Researcher: The target is a two-component system response regulator from Bacteroidota.

Target sequence: MKHLPILIADDDEDDRFLIKAAFEECGSDIPLFFVQDGLELMQYLNNENAYTDASVYKQPSLILLDLNMPKKDGREIIQEMRANSNFKAIPIVVLSTSNAPSDIKTCYELGANSFITKPSSFEGLLEIIKNLQQFWFVTASLPQ

Starting minibinder: MRVVKEESGWFSDSKEEFREMYKEYLNALDEALEEYGEIKRWFFSLVEDEDGIFEYEFYVLVED

A model of the two together, with the target as the first chain:
Amino acid sequence: MKHLPILIADDDEDDRFLIKAAFEECGSDIPLFFVQDGLELMQYLNNENAYTDASVYKQPSLILLDLNMPKKDGREIIQEMRANSNFKAIPIVVLSTSNAPSDIKTCYELGANSFITKPSSFEGLLEIIKNLQQFWFVTASLPQ
Amino acid sequence: MRVVKEESGWFSDSKEEFREMYKEYLNALDEALEEYGEIKRWFFSLVEDEDGIFEYEFYVLVED
């Protein structure tokens, strides 16, 4: 079965490394692409700059999104994606250091599909990644 | 749109409780899809407070 990629947007190099390691530990063959900020994320989605080869940089089936990123933060990304007919159906899972109710409410109102506090341990991150993969395989038959 | 599944709760940090909560969420999605044929929107939050307690909420919405 062909899997569209998961796009991970996070400005923290250590978090990107740990997320990659968690997917590898789960035995995942889902392609992963990483971007470092909101501008690069939009370049990926629009197949611009380093991402012009759309046969390689395919539209993701899921975005794992950090909120606090330079250049264009995660809240701006959610809003822009939901306003764009090409991207409005892409699931967005926010993975943030915040647990503030106002951040959760804002992400929900803007159109995010999940809000998850970044765990403090690799074991916690691994559990989140395992469940995300199960969720996507289970929901692959959802109509769009 | 209307909410057809809504659950919230809390659990301590056990790995087993986390998996049980997540299975209930997946089951709620499957039940909504079976009953209504499609899901228009869903939302899931999971946050940890300063005492290590995990609080979760999820919603499943369908079209009227």
């Amino acid at each position: 079965m062909k899997h569209l990629p998961i796009l991970i947007a996070d400005d923290d190099e250590d978090d990107r490394f740990l997320i990659k390691a968690a997917f590898e530990e789960c035995g995942s063959d889902i392609p992963l692409f990483f971007v470092q900020d909101g501008l690069e994320l939009m370049q990926y989605l629009n197949n611009e700059n380093a991402y012009t080869d759309a046969s390689v940089y395919k539209q993701p089936s899921l975005i794992l999104l950090d909120l606090n990123m330079p250049k264009k933060d995660g809240r701006e990304i959610i809003q822009e994606m939901r306003a764009n007919s090409n991207f409005k159906a892409i699931p967005i899972v926010v993975l943030s250091t915040s647990n503030a109710p106002s951040d959760i409410k804002t992400c929900y109102e803007l159109g995010a599909n999940s809000f998850i506090t970044k765990p403090s341990s690799f074991e916690g991150l691994l559990e989140i990644i395992k469940n995300l993969q199960q969720f996507w395989f289970v929901t692959a038959s959802l109509p769009q | 749109m209307r909410v057809v599944k809504e659950e919230s709760g809390w659990f301590s940090d056990s790995k087993e409780e986390f998996r049980e909560m997540y299975k209930e969420y997946l089951n709620a999605l499957d039940e909504a899809l079976e009953e209504y044929g499609e899901i228009k929107r869903w939302f899931f939050s999971l946050v940890e407070d300063e005492d290590g307690i995990f609080e979760y909420e999820f919603y499943v919405l369908v079209e009227d």

Modeller: All structures and outcomes here come from comparing computed predictions, not from measurements.

Researcher: How does the binder's F44->L mutant bind compared with the start?

Modeller: It is predicted to bind about as well, so the start remains the working design. With either the ring or the smaller leucine at this site in strand 2, the binder has no reliable placement on the target.

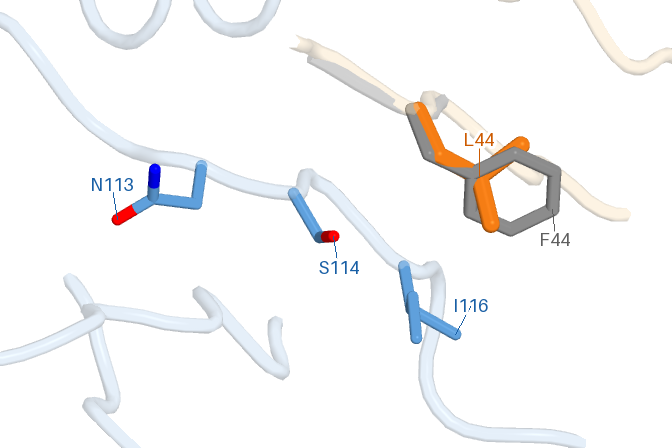
F44->L near target N113, S114 and I116, with the old side chain gray, the new one orange and target residues blue. These views use one predicted model apiece and draw its polar contacts as dashes; the discussion ignores those that don't recur across predictions.

Researcher: Characterise the effect of W42->T/F44->L.

Modeller: Unfavourable: predicted binding suffers. Strand 2 loses two aromatic side chains, but neither design docks convincingly, so contacts cannot explain the decline.

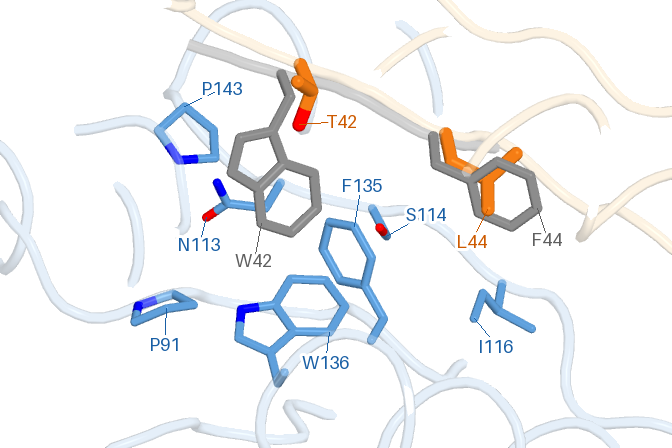
W42->T/F44->L with target residues including N113, I116 and F135.

Researcher: How does R41->G/S45->E affect recognition of the target?

Modeller: Modelled recognition suffers. Strand 2 loses a positive charge and gains a negative one, but with both placements uncertain, the cause is unclear.

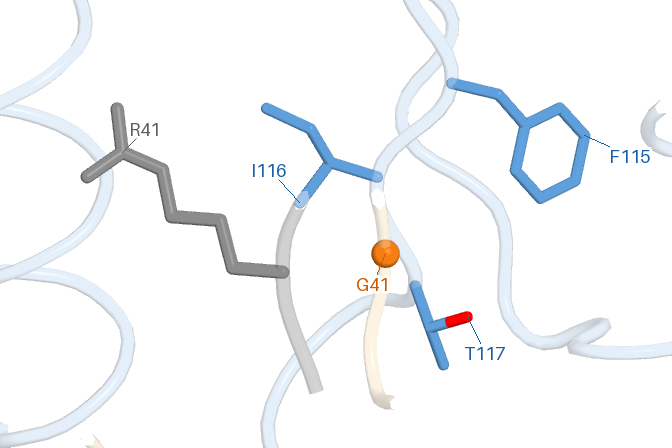
R41->G near target F115, I116 and T117, with the old binder laid onto the new pose.

Researcher: Which way does Y22->F/L26->R/F44->L shift affinity?

Modeller: Predicted affinity rises sharply, and this becomes the working design. The binder now has a defined placement. In helix 1, F22 rests against target N131 and R26 against target V138. The L44 backbone hydrogen-bonds to the backbone of target N113 and F115, as paired strands do. Since F44->L alone makes little difference, one or both helix changes appear necessary.

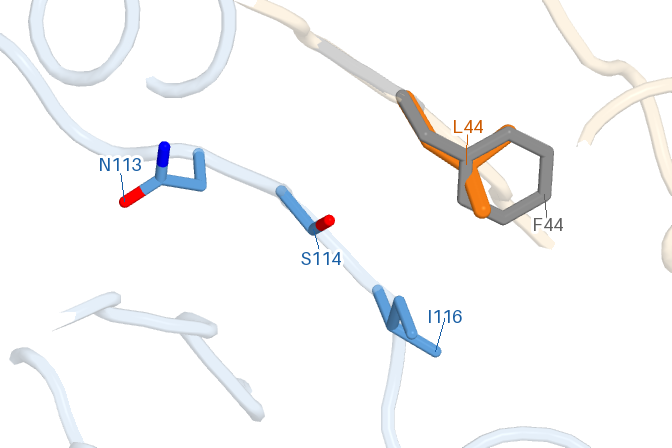
F44->L beside target N113, S114 and I116.

Researcher: How does L33->I/F43->I/L44->E compare with that design?

Modeller: It is predicted to bind far more weakly, with no settled placement. Previously, L33 in helix 1 meets target L142, and F43 in strand 2 nestles among target I104, Y108, A112, N113 and S114. Losing that ring or putting a charge on the paired strand could be costly.

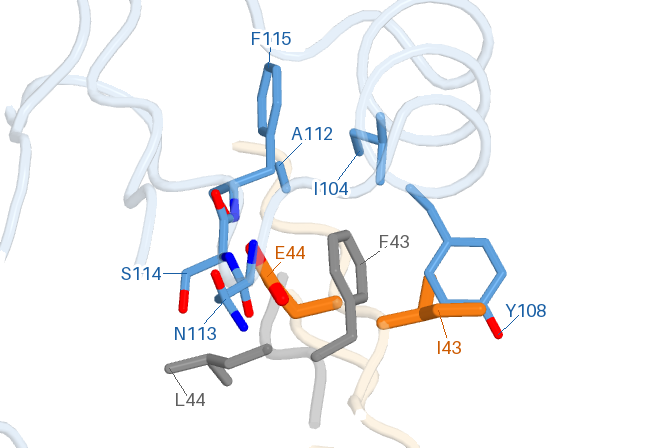
F43->I/L44->E laid onto the earlier design's pose, near target I104, Y108 and F115.

Researcher: What is the effect of F43->I alone?

Modeller: Very unfavourable: computed binding falls steeply and docking becomes uncertain. This isolates position 43. The shorter, branched isoleucine probably cannot fill the space that phenylalanine spans between the target's helix and strand.

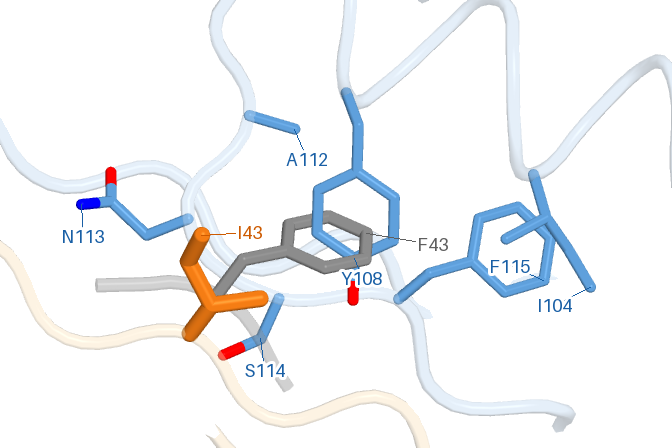
F43->I among target I104, Y108, A112 and S114.

Researcher: What happens to recognition with Y25->E/L46->Y/E48->P?

Modeller: Predicted recognition suffers badly, leaving no dependable arrangement. In the working design, Y25 in helix 1 leans on target F135. In strand 2, L46 pairs with the backbone of target F115 and T117 and contacts I116 and I128, while binder E48 hydrogen-bonds to target N99 and S120. A charge beside a ring, a bulkier side chain or a strand-breaking proline could each be responsible.

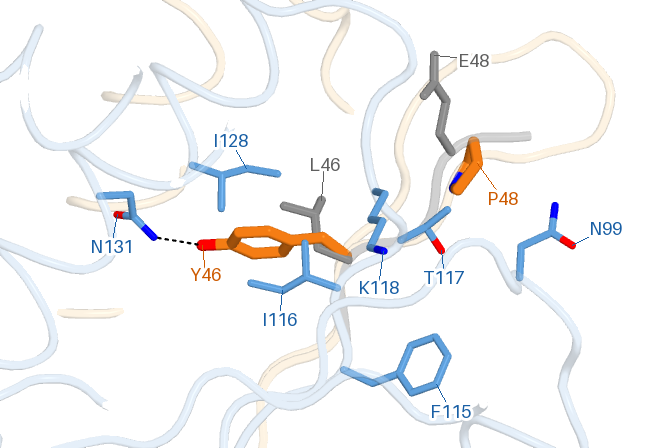
L46->Y/E48->P with target residues including N99, I116, T117 and I128.

Researcher: Predict the direction of affinity for Y25->F/F43->I.

Modeller: Downward; a large drop is expected. F25 keeps the contact with target F135, but I43 reaches only Y108 of the ring's former partners. Binder R41, W42 and V47 lose their packing against target Y108, L142 and I104, respectively. New hydrogen bonds from the L44 and S45 backbones to target S114 and Y108 apparently cannot compensate.

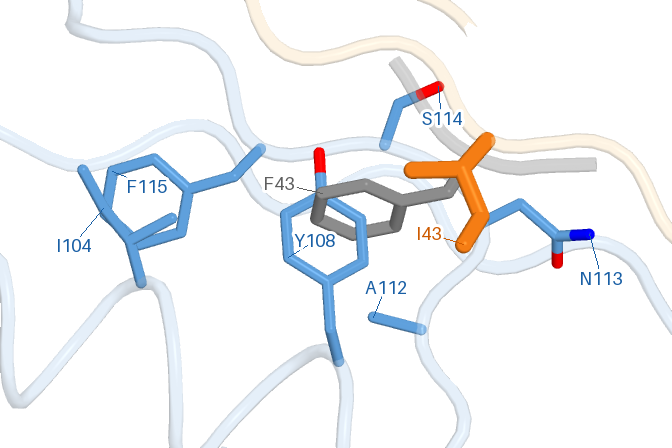
F43->I beside target Y108, I104 and S114.

Researcher: Describe how the R19->E/F22->L/F43->S mutant binds.

Modeller: Far more weakly in the prediction, and without a clear placement. Beforehand, R19 in helix 1 grazes target N131 and F22 sits against it. A small polar serine seems a poor substitute for the F43 ring, though the helix changes may contribute.

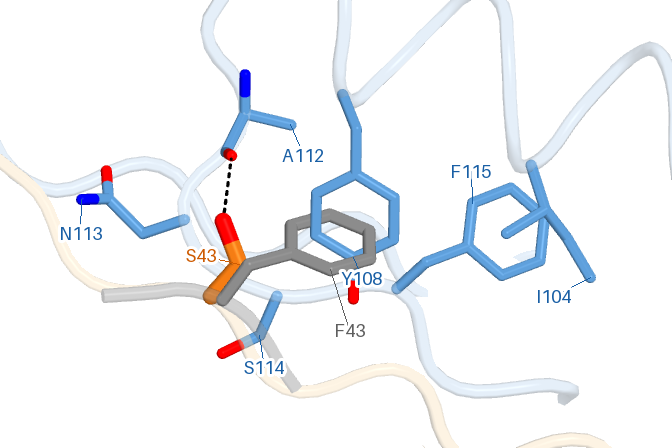
F43->S among target I104, Y108 and A112.

Researcher: Characterise Y25->F/R41->G/F43->I.

Modeller: Strongly unfavourable for predicted binding, and the docking is unresolved. R41 ordinarily hydrogen-bonds to the backbone of target Y108 and A112 and lies along Y108 and G111. Glycine has no side chain to do this, which may compound the loss of F43. The role of the missing Y25 hydroxyl cannot be separated.

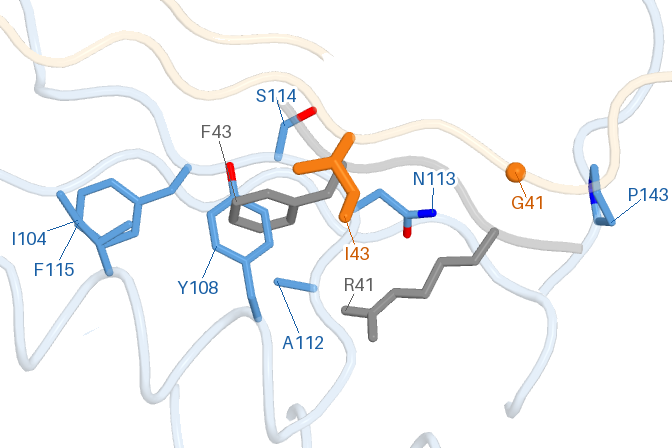
R41->G/F43->I near target I104, Y108 and A112.

Researcher: Help me understand recognition with F43->R/L46->I.

Modeller: Modelled recognition deteriorates greatly, with no trustworthy placement. Arginine would bring charge to the largely nonpolar patch around target I104 and Y108, and isoleucine might fit target I116 and I128 differently from leucine.

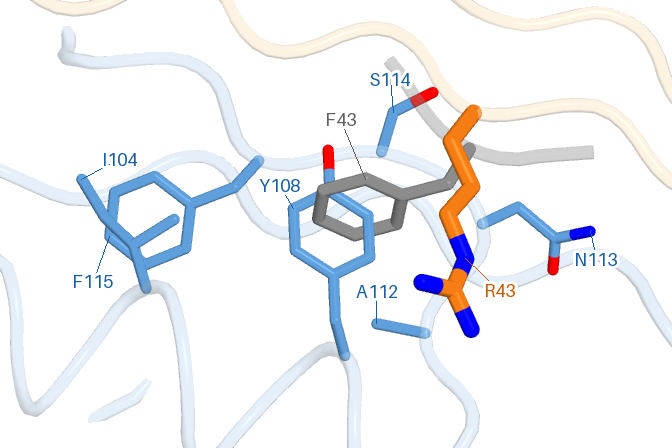
F43->R with target I104, Y108 and neighbouring residues.

Researcher: Where does R41->G/S45->E move affinity in the present working design?

Modeller: Far downward in the prediction, and the binder no longer docks reliably. The R41 side chain that bonds to the target backbone is gone. S45 only brushes target I104 and F115, but a larger, charged glutamate may be unwelcome beside them.

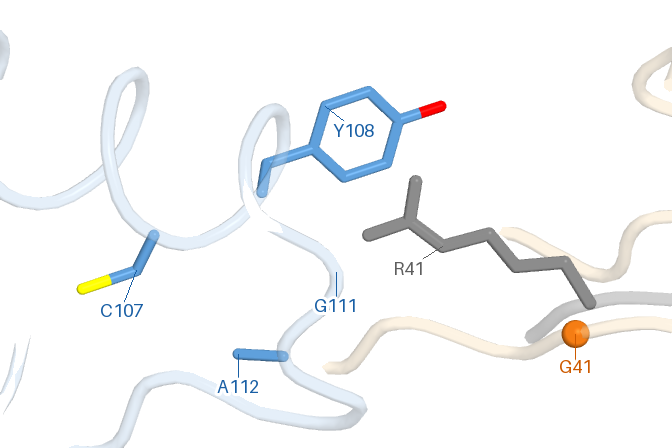
R41->G near target C107, Y108, G111 and A112.

Researcher: How does the L29->I/R41->G mutant bind by comparison?

Modeller: It is expected to bind more weakly. In helix 1, I29 keeps leucine's contact with target F135 but loses V138. G41 makes no lasting contact, and binder W42 loses target L142. Removing arginine's hydrogen bonds is a plausible cause, though that change never appears alone.

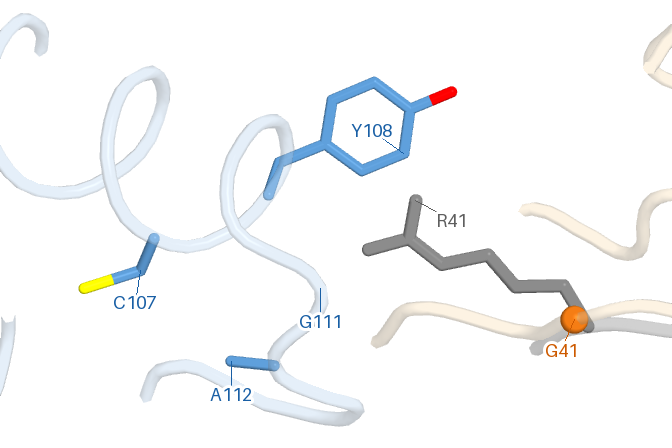
R41->G beside target Y108, G111 and A112.

Researcher: What effect does F22->R/F54->L have?

Modeller: A very unfavourable one on computed binding, with the placement now in doubt. F22 previously lies against target N131, while F54 in strand 3 just reaches target P119. A charge may suit that helix face poorly, but either lost ring could matter.

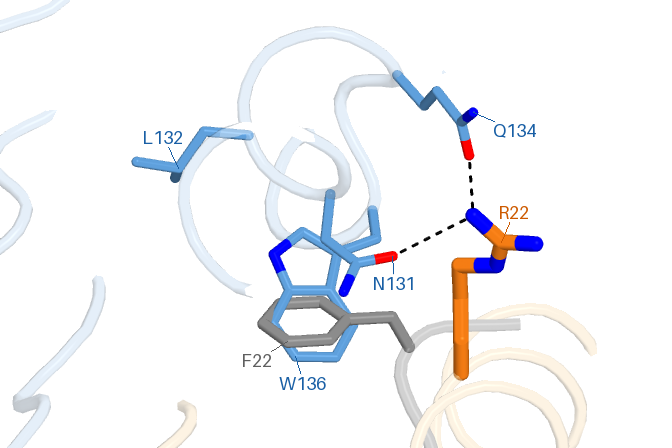
F22->R near target N131, L132, Q134 and W136.

Researcher: How does recognition respond to L29->I/D49->S?

Modeller: Predicted recognition improves, and both changes enter the working design. Position 29 keeps target F135 and trades V138 for L142. In strand 2, S49 skims target N99 just as aspartate does, and binder F54 now settles against target P119. Better nonpolar packing may explain the gain, but neither change can take sole credit.

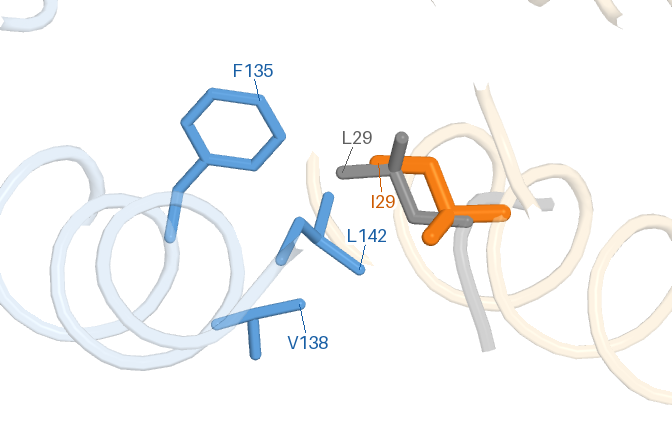
L29->I with target F135, V138 and L142.

Researcher: Which direction does affinity take with I29->R/F43->I?

Modeller: Modelled affinity drops steeply, and no clear docking remains. Arginine replaces a nonpolar contact with target F135 and L142, but F43->I is already very damaging alone, so arginine's share is unknown.

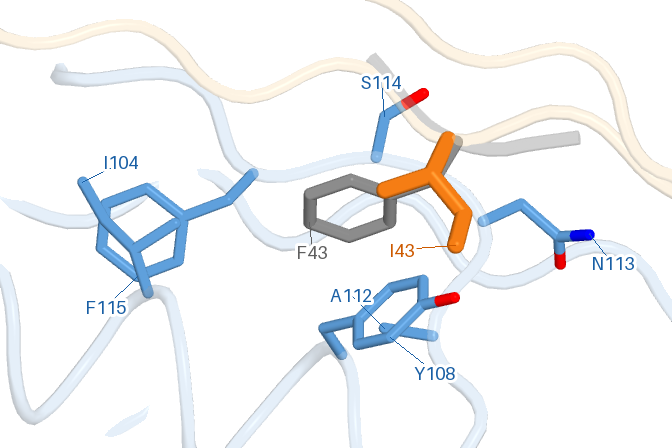
F43->I laid onto the earlier design's pose, near target I104, Y108 and S114.

Researcher: Describe binding for Y25->I/R26->F.

Modeller: It is predicted to be weaker than in the working design. I25 still meets target F135, and F26 joins it there, replacing arginine's faint contact with target Q134. Binder D13 also gains a hydrogen bond to target S121. These added contacts do not explain the decline.

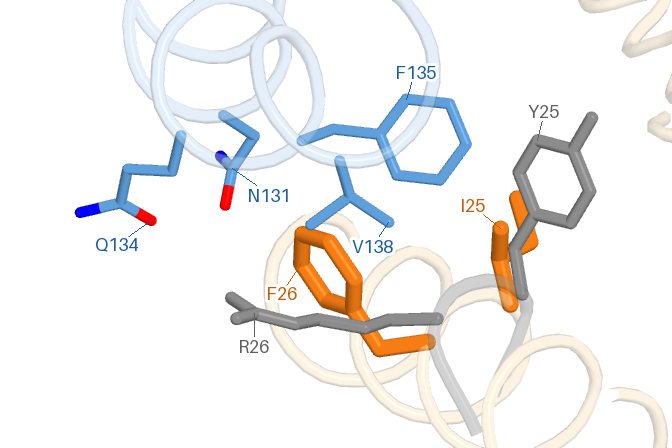
Y25->I/R26->F near target N131, Q134, F135 and V138.

Researcher: Characterise W42->T on its own.

Modeller: Favourable: predicted binding improves, and the change is kept. Tryptophan presses against target N113 and L142, whereas threonine only grazes A112 and N113, so contacts alone do not explain the gain. Threonine's preference for strands may help once the interface is established. That would fit the earlier decline with W42->T/F44->L, in a binder lacking a defined placement.

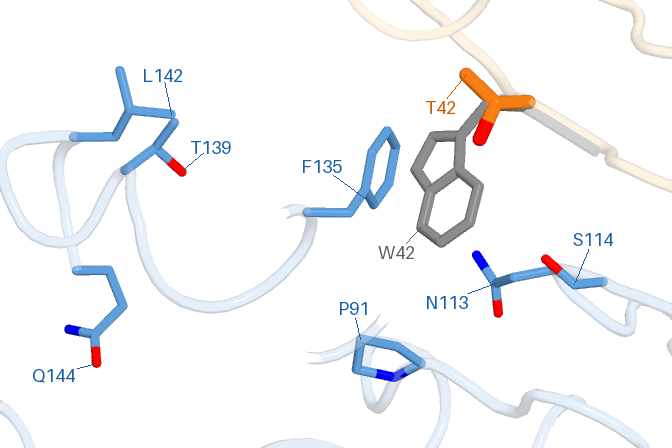
W42->T with target residues including N113, F135 and L142.

Researcher: Which design is best overall?

Modeller: The one carrying Y22->F/L26->R/L29->I/W42->T/F44->L/D49->S. It has a confidently modelled interface and is predicted to bind far better than the start.

Its sequence: MRVVKEESGWFSDSKEEFREMFKEYRNAIDEALEEYGEIKRTFLSLVESEDGIFEYEFYVLVED

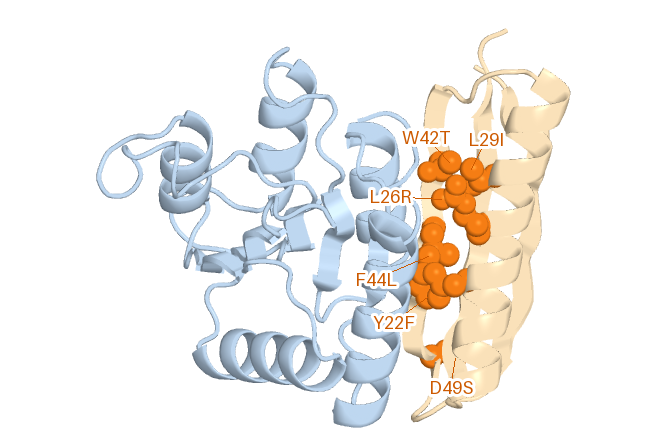
The final complex, with the target pale blue, the binder pale orange and side chains that differ from the start as orange spheres.

Researcher: What does this target want from a binder?

Modeller: The predictions favour a strand that pairs with target N113, F115 and T117 through the backbones of binder L44 and L46. The clearest side-chain preference is for phenylalanine at 43, against target I104 and Y108. Around it, the best design has a small threonine at 42, with R41 hydrogen-bonding to the backbone of target Y108 and A112, and E48 to target S120.

They also favour a mostly nonpolar helix face. Binder F18 meets target E127 and I128, while the binder's aromatic F22 and Y25, long R26 and branched I29 gather around target F135.

Avoid replacing F43 with isoleucine. Serine or arginine there, glycine at 41, proline at 48 and charges at 22, 25, 29, 44 or 45 also accompany weaker predicted binding, although each appears only alongside other changes.